The surface covered by the binder on this target, a DUF2849 domain-containing protein from Alphaproteobacteria, ran from a short helix through a proline-containing loop to a neighboring patch of strands and loops. It offered exposed hydrophobic side chains among charged and polar groups.

Target sequence: MKTITANRLVDGDVVWLGHNGEWVEFVEAAWILNTDEDMTSALDFAKAGEDKQYVLGTYAIDLELKDGHLQPKSLKERIRAQGPTTRLDLGKQAERHLRSA

The starting design was a helical minibinder of 92 residues: SKDKIEKVKKLFAKEGIYDGLDLIVDAPEDEKEETARLIREFVEEQIENFKKMIKIAKDEGNEERIKSNKKKKKTAEKSLKVYKKAEEILKQ

All structures and binding outcomes here were computed, not measured. Each trial applied two swaps to the template, the best binder so far, and they were carried forward only if predicted binding improved. Swapped residues always belong to the binder, and the partners they touch belong to the target.

## Trial 1: Positions 17 and 23

The swaps were Ile17 to Met, at a loop position without steady target contact, and Leu23 to Tyr, in helix 2 against Ile79 and Gln82. Predicted affinity for this variant went down. Met17 stayed free, while Tyr23 left Gln82 and reached along the target's Gly83 to Thr86. The binder shifted, perhaps to accommodate the ring.

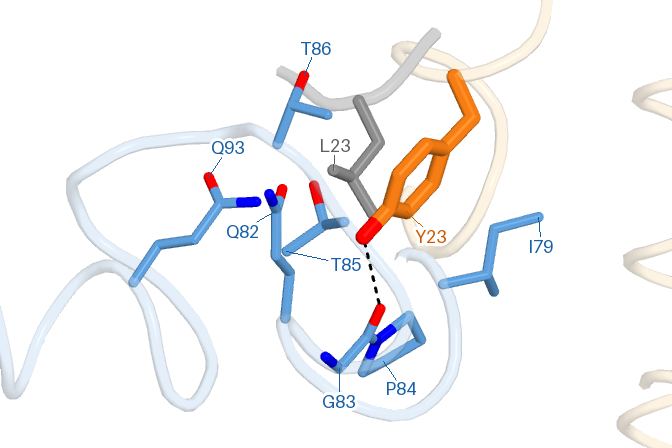
Leu23 to Tyr, with the old side chain gray, the new one orange, and target residues including Ile79, Gln82 and Pro84 blue. Here and below, any dashes link polar atoms that lie close in one sampled model; a bond that most other predictions lack is treated as absent in the text.

## Trial 2: Positions 19 and 53

Asp19 to Gln changed a loop residue that touched Pro84 and hydrogen-bonded to the Thr85 backbone. Met53 to Arg changed a helix 3 residue lying against Leu9, Asp11 and Gly12. Following these swaps, the target was predicted to be bound far worse than by the template. In a shifted pose, Gln19 bonded to Gly83 and Gln93, and Arg53 to the Leu9 backbone. Trading hydrophobic packing for a charge may have been costly.

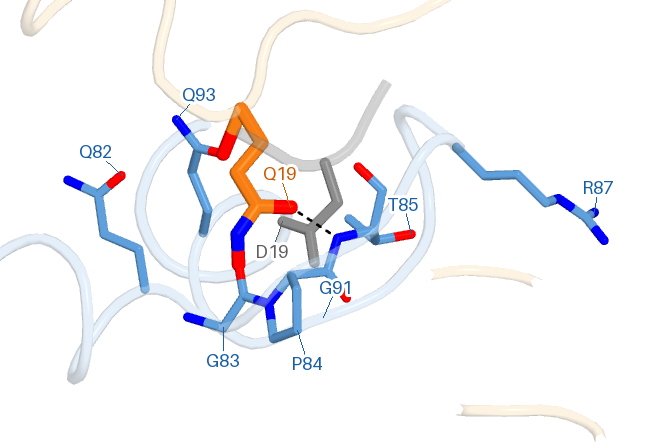
Asp19 to Gln beside target Gly83, Pro84, Thr85 and Gln93.

## Trial 3: Positions 19 and 52

Asp19 to Trp altered the same loop contact, and Lys52 to Met replaced a helix 3 residue with no steady partner. For modelled binding, the pair was about neutral. The binder moved, with Trp19 spreading over Ile79 and Gln82 to Pro84, and Met52 reaching Leu56. This packing may have offset the lost Thr85 bond.

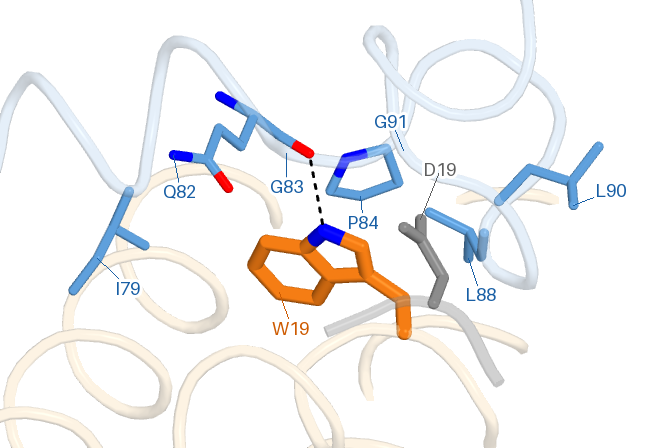
Asp19 to Trp beside target Ile79, Gln82, Gly83 and Pro84.

## Trial 4: Positions 19 and 38

Asp19 to Met, beside Pro84 and Thr85, accompanied Leu38 to Tyr, where helix 3 rested on Leu75, Lys76 and Ile79. With both applied, computed binding went down. The pose changed, leaving Met19 touching only Thr85 and Tyr38 only Leu75. Tyrosine probably fitted the target helix less well than leucine.

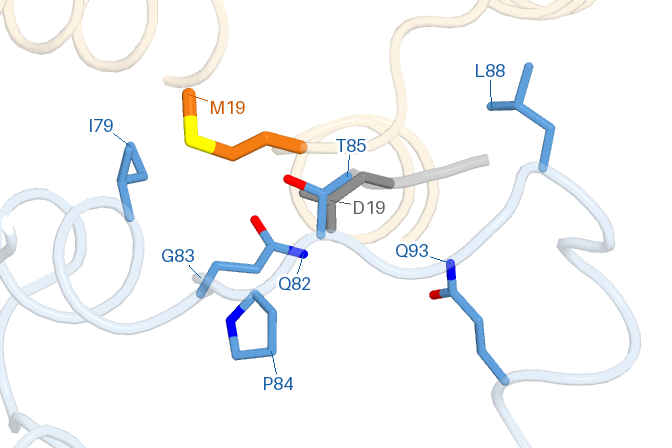
Asp19 to Met near target Pro84 and Thr85.

## Trial 5: Positions 31 and 42

Glu31 to Gln changed a loop residue that grazed Leu75, and Phe42 to Tyr added a hydroxyl to a helix 3 ring seated against Val14, Arg80 and Pro84. Predicted affinity fell. Gln31 had no steady partner and Tyr42 lost Val14, suggesting that a polar tip did not suit this spot.

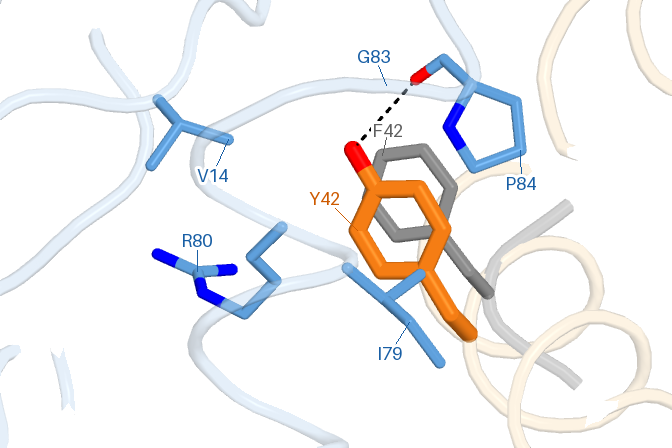
Phe42 to Tyr among target Val14, Arg80 and Pro84.

## Trial 6: Positions 20 and 38

Gly20 to Gln added a side chain at an unengaged loop position, while Leu38 to Asp changed the contact with Leu75, Lys76 and Ile79. Afterward, the target was expected to be bound far more weakly. Gln20 bonded to Ile79 and Gln93, but Asp38 lost Lys76 and the binder's Asp19 lost its Thr85 bond. A carboxylate against hydrophobic side chains likely paid a price for shedding water.

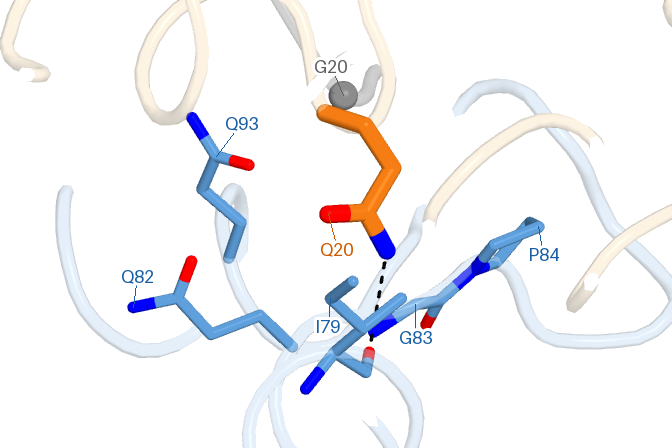
Gly20 to Gln near target Ile79, Gly83, Pro84 and Gln93.

## Trial 7: Positions 38 and 45

Leu38 to Phe, facing the same target helix, was paired with Glu45 to Trp, where helix 3 formed a salt bridge with Lys76. For predicted binding, the combination was strongly detrimental. Phe38 kept leucine's partners, while Trp45 gave up the bridge and touched Asn7. Two bulky rings may have fitted poorly, though their effects could not be separated.

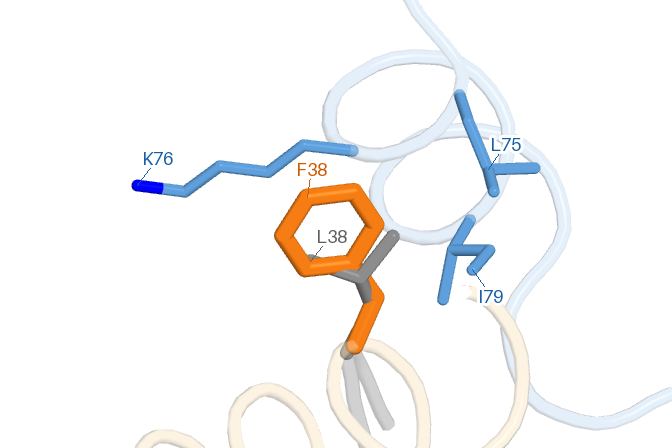
Leu38 to Phe against target Leu75, Lys76 and Ile79.

## Trial 8: Positions 39 and 65

Ile39 to Leu reshaped a helix 3 contact with Pro84, and Arg65 to Ser shortened a helix 4 residue that brushed Leu9 and Val10. Once these were applied, modelled binding declined. Leu39 kept Pro84 and added Ile79, while Ser65 made no steady contact. The contacts did not clearly explain the decline.

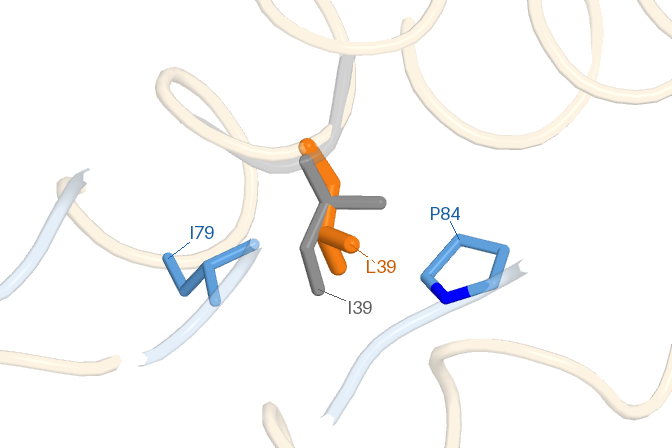
Ile39 to Leu beside target Ile79 and Pro84.

## Trial 9: Positions 18 and 60

Tyr18 to Arg changed a loop residue lacking a steady partner, and Glu60 to Lys reversed a helix 3 charge just within reach of Gln53. Predicted affinity went up, and this variant became the template. Arg18 made a backbone-to-backbone hydrogen bond with Leu88, and Lys60 bonded to Gln53. The binder's Asn49 also gained a bond to Asn7, and its Met53 reached Leu56. The new bonds plausibly secured the edges of the interface, although neither swap was tested alone.

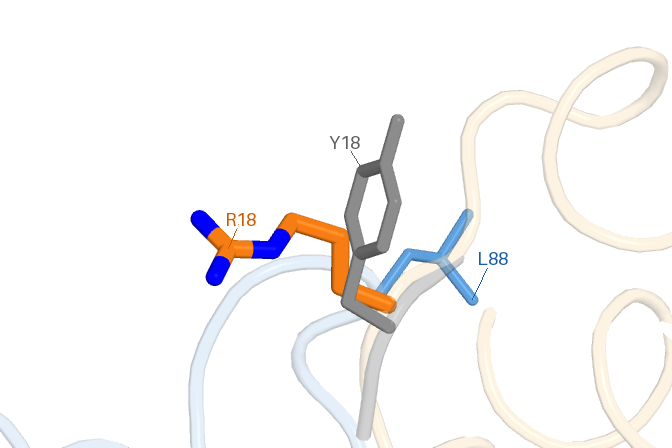
Tyr18 to Arg beside target Leu88.

## Trial 10: Positions 31 and 43

Glu31 to Ile, in a loop, and Val43 to Leu, in helix 3, changed residues that skimmed Leu75 and Pro84, respectively. Following these swaps, the target was predicted to be bound about as well as by the template. Ile31 still only grazed Leu75, and Leu43 had no steady partner. Both positions seemed peripheral.

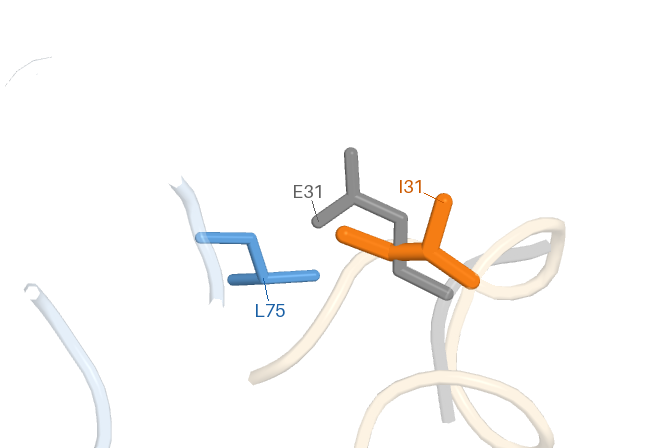
Glu31 to Ile near target Leu75.

## Trial 11: Positions 19 and 56

Asp19 to Glu lengthened the loop residue bonded to Thr85, and Ile56 to Leu altered a helix 3 contact with Leu9. As far as computed binding went, the pair was detrimental. Leu56 kept Leu9, while Glu19 lay against Pro84, Leu88, Leu90 and Gly91 without bonding to Thr85. The longer acid may have lost those bonds without adequate compensation.

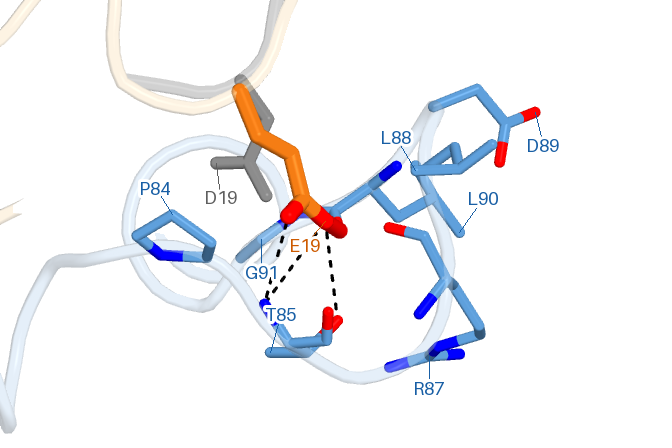
Asp19 to Glu among target Pro84, Thr85, Leu88 and Leu90.

## Trial 12: Positions 34 and 50

Glu34 to Leu and Phe50 to Asn changed helix 3 residues resting on Leu75 and Thr86, respectively. With these applied, predicted binding dropped sharply. Leu34 retained Leu75, but Asn50 scarcely reached Thr86, and the binder lost packing on target Lys76 and Leu56. Removing the aromatic ring probably left a gap.

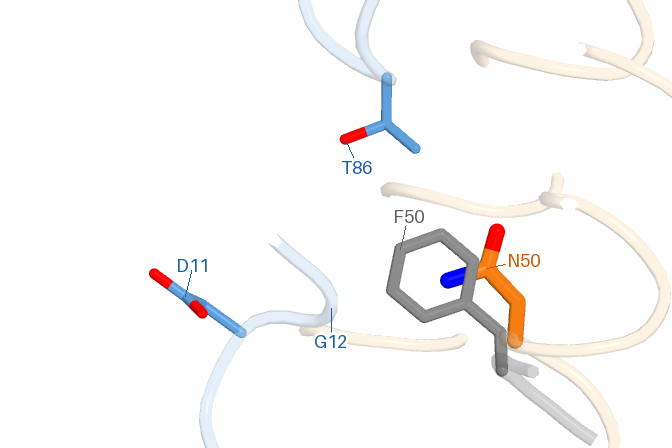
Phe50 to Asn near target Asp11, Gly12 and Thr86.

## Trial 13: Positions 42 and 75

Phe42 to Tyr, against Val14, Arg80 and Pro84, returned alongside Thr75 to His, where helix 4 met Leu88. Predicted affinity decreased. His75 kept Leu88, and Tyr42 again lost Val14. The repetition strengthened the inference that the hydroxyl was unwelcome.

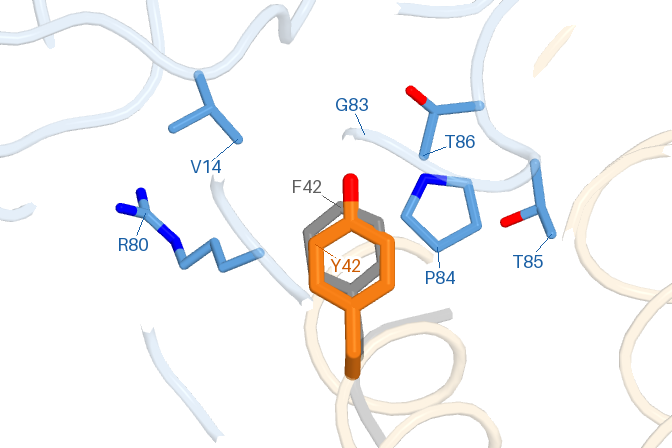
Phe42 to Tyr with target Val14, Arg80, Pro84 and Thr86.

## Trial 14: Positions 53 and 60

In helix 3, Met53 to Ile changed the residue covering Leu9, Asp11, Gly12 and Leu56, and Lys60 to Asn shortened the one bonded to Gln53. Following these swaps, the target was predicted to be bound better, and the variant became the template. Ile53 touched just the two leucines, and Asn60 preserved the Gln53 bond. Elsewhere in the binder, Asn69 gained a bond to the Val10 backbone, while Ile56 left Leu9. A compact, less flexible hydrophobic side chain may have seated this region better.

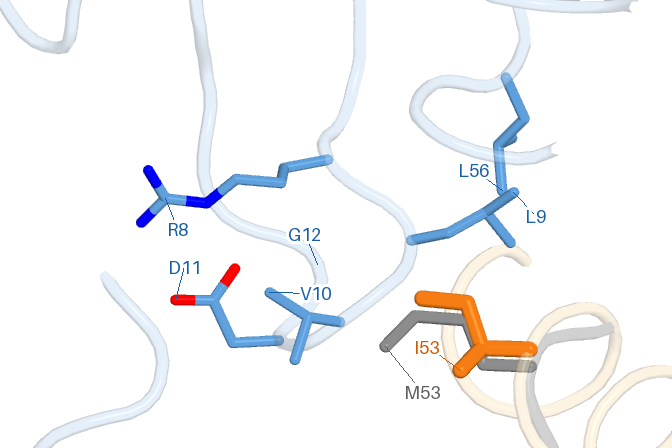
Met53 to Ile among target Leu9, Asp11, Gly12 and Leu56.

## Trial 15: Positions 39 and 53

Ile39 to Leu, at Pro84, was combined with Ile53 to Asp, at Leu9 and Leu56. For modelled binding, this was highly detrimental. Leu39 again added Ile79, but Asp53 lost Leu56, and the bonds to target Asn7 and Gln53 disappeared. As with arginine earlier, a charge at position 53 appeared ill suited to the leucine patch.

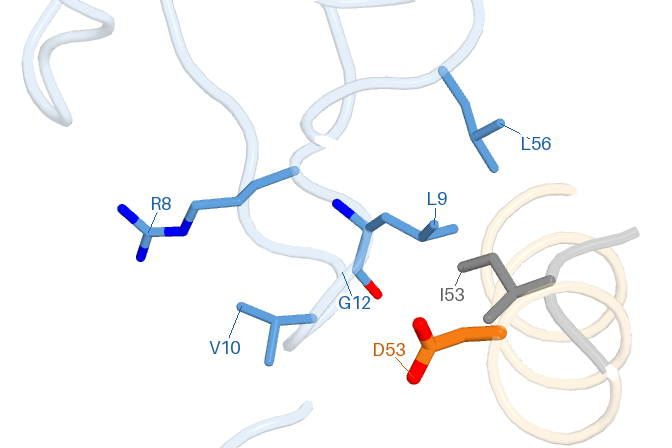
Ile53 to Asp beside target Leu9 and Leu56.

## Trial 16: Positions 34 and 49

In helix 3, Glu34 to Ala trimmed a residue touching Leu75, and Asn49 to Tyr enlarged the one bonded to Asn7. With both in place, expected binding went down. Ala34 lost its contact, while Tyr49 lay on Asn7 and Leu56 without the hydrogen bond. The ring may have displaced the binder's Ile53, which no longer touched Leu56.

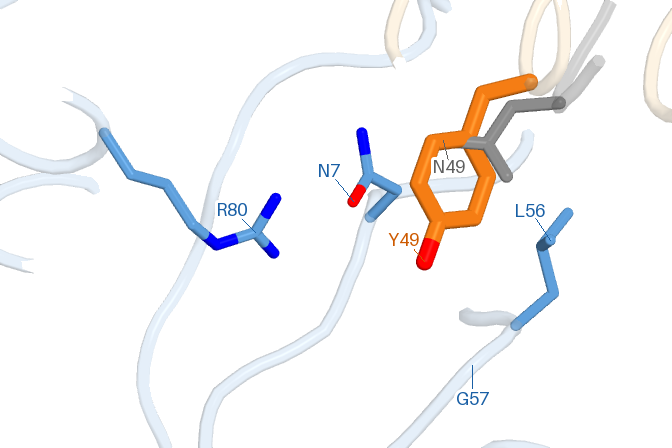
Asn49 to Tyr near target Asn7 and Leu56.

## Trial 17: Positions 19 and 49

Asp19 to His changed the contact with Pro84 and Thr85, and Asn49 to Trp the contact with Asn7. Predicted affinity fell steeply. His19 touched Pro84, Thr85 and Leu88, and Trp49 covered Asn7, Gly12 and Leu56, but neither kept its hydrogen bond. The binder's Ile53 lost Leu56 and its Asn60 lost Gln53, again suggesting crowding by a ring at position 49.

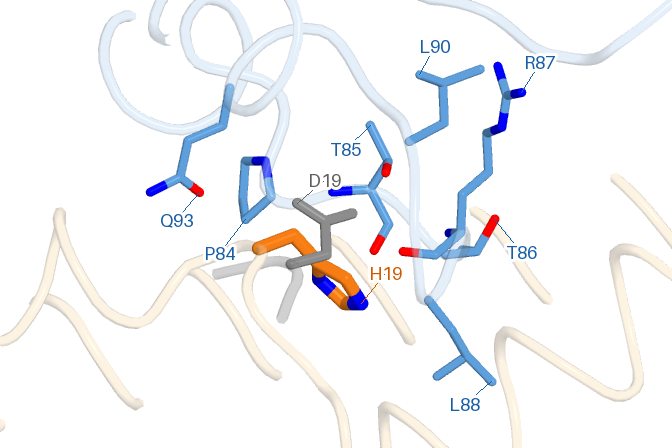
Asp19 to His beside target Pro84, Thr85 and Leu88.

## Trial 18: Positions 20 and 45

Gly20 to Asp changed a loop residue grazing Pro84, and Glu45 to Asp shortened the acid paired with Lys76. Afterward, the target was predicted to be bound about as well as by the template. Asp20 settled on Pro84, while the binder's Asp19 lost its contacts and the salt bridge vanished. Either those interactions were dispensable or the new contact compensated.

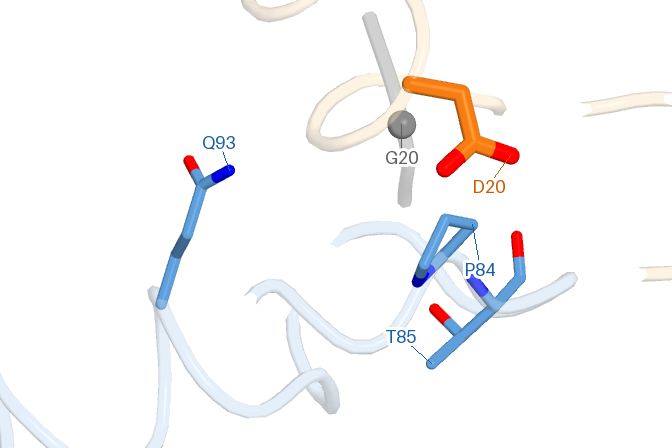
Gly20 to Asp near target Pro84, Thr85 and Gln93.

The best design was the template from trial 14, with far better predicted binding than the start. Its net swaps were Tyr18 to Arg, Met53 to Ile and Glu60 to Asn.

Final sequence: SKDKIEKVKKLFAKEGIRDGLDLIVDAPEDEKEETARLIREFVEEQIENFKKIIKIAKDNGNEERIKSNKKKKKTAEKSLKVYKKAEEILKQ

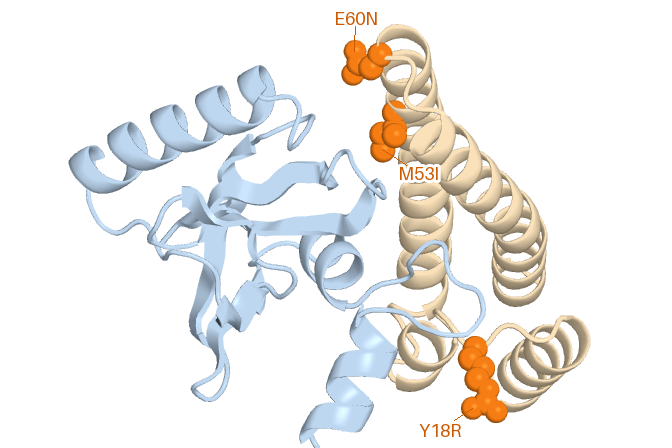
The final complex, with the target pale blue, the binder pale orange, and side chains that differ from the start as orange spheres.

Against this target, the predictions favored a binder whose helix 3 supplied closely fitted hydrophobic side chains: Leu38 on the target helix, Ile39 on Pro84, Phe42 among Val14, Arg80 and Pro84, Phe50 on Thr86, and Ile53 on Leu9 and Leu56. Around these, the favored design made hydrogen bonds from binder Gln46 and Asn49 to target Asn7, from binder Asn60 to target Gln53, and between the backbones of binder Arg18 and target Leu88. No variant replacing the binder's Asp19 improved predicted binding, although one carrying tryptophan held level.

Because swaps came in pairs, each preference remained an inference. On the binder, the predictions favored avoiding charge at positions 38 and 53, aromatic rings at 23, 38, 45 and 49, a hydroxyl on the ring at 42, and a small polar residue at 50.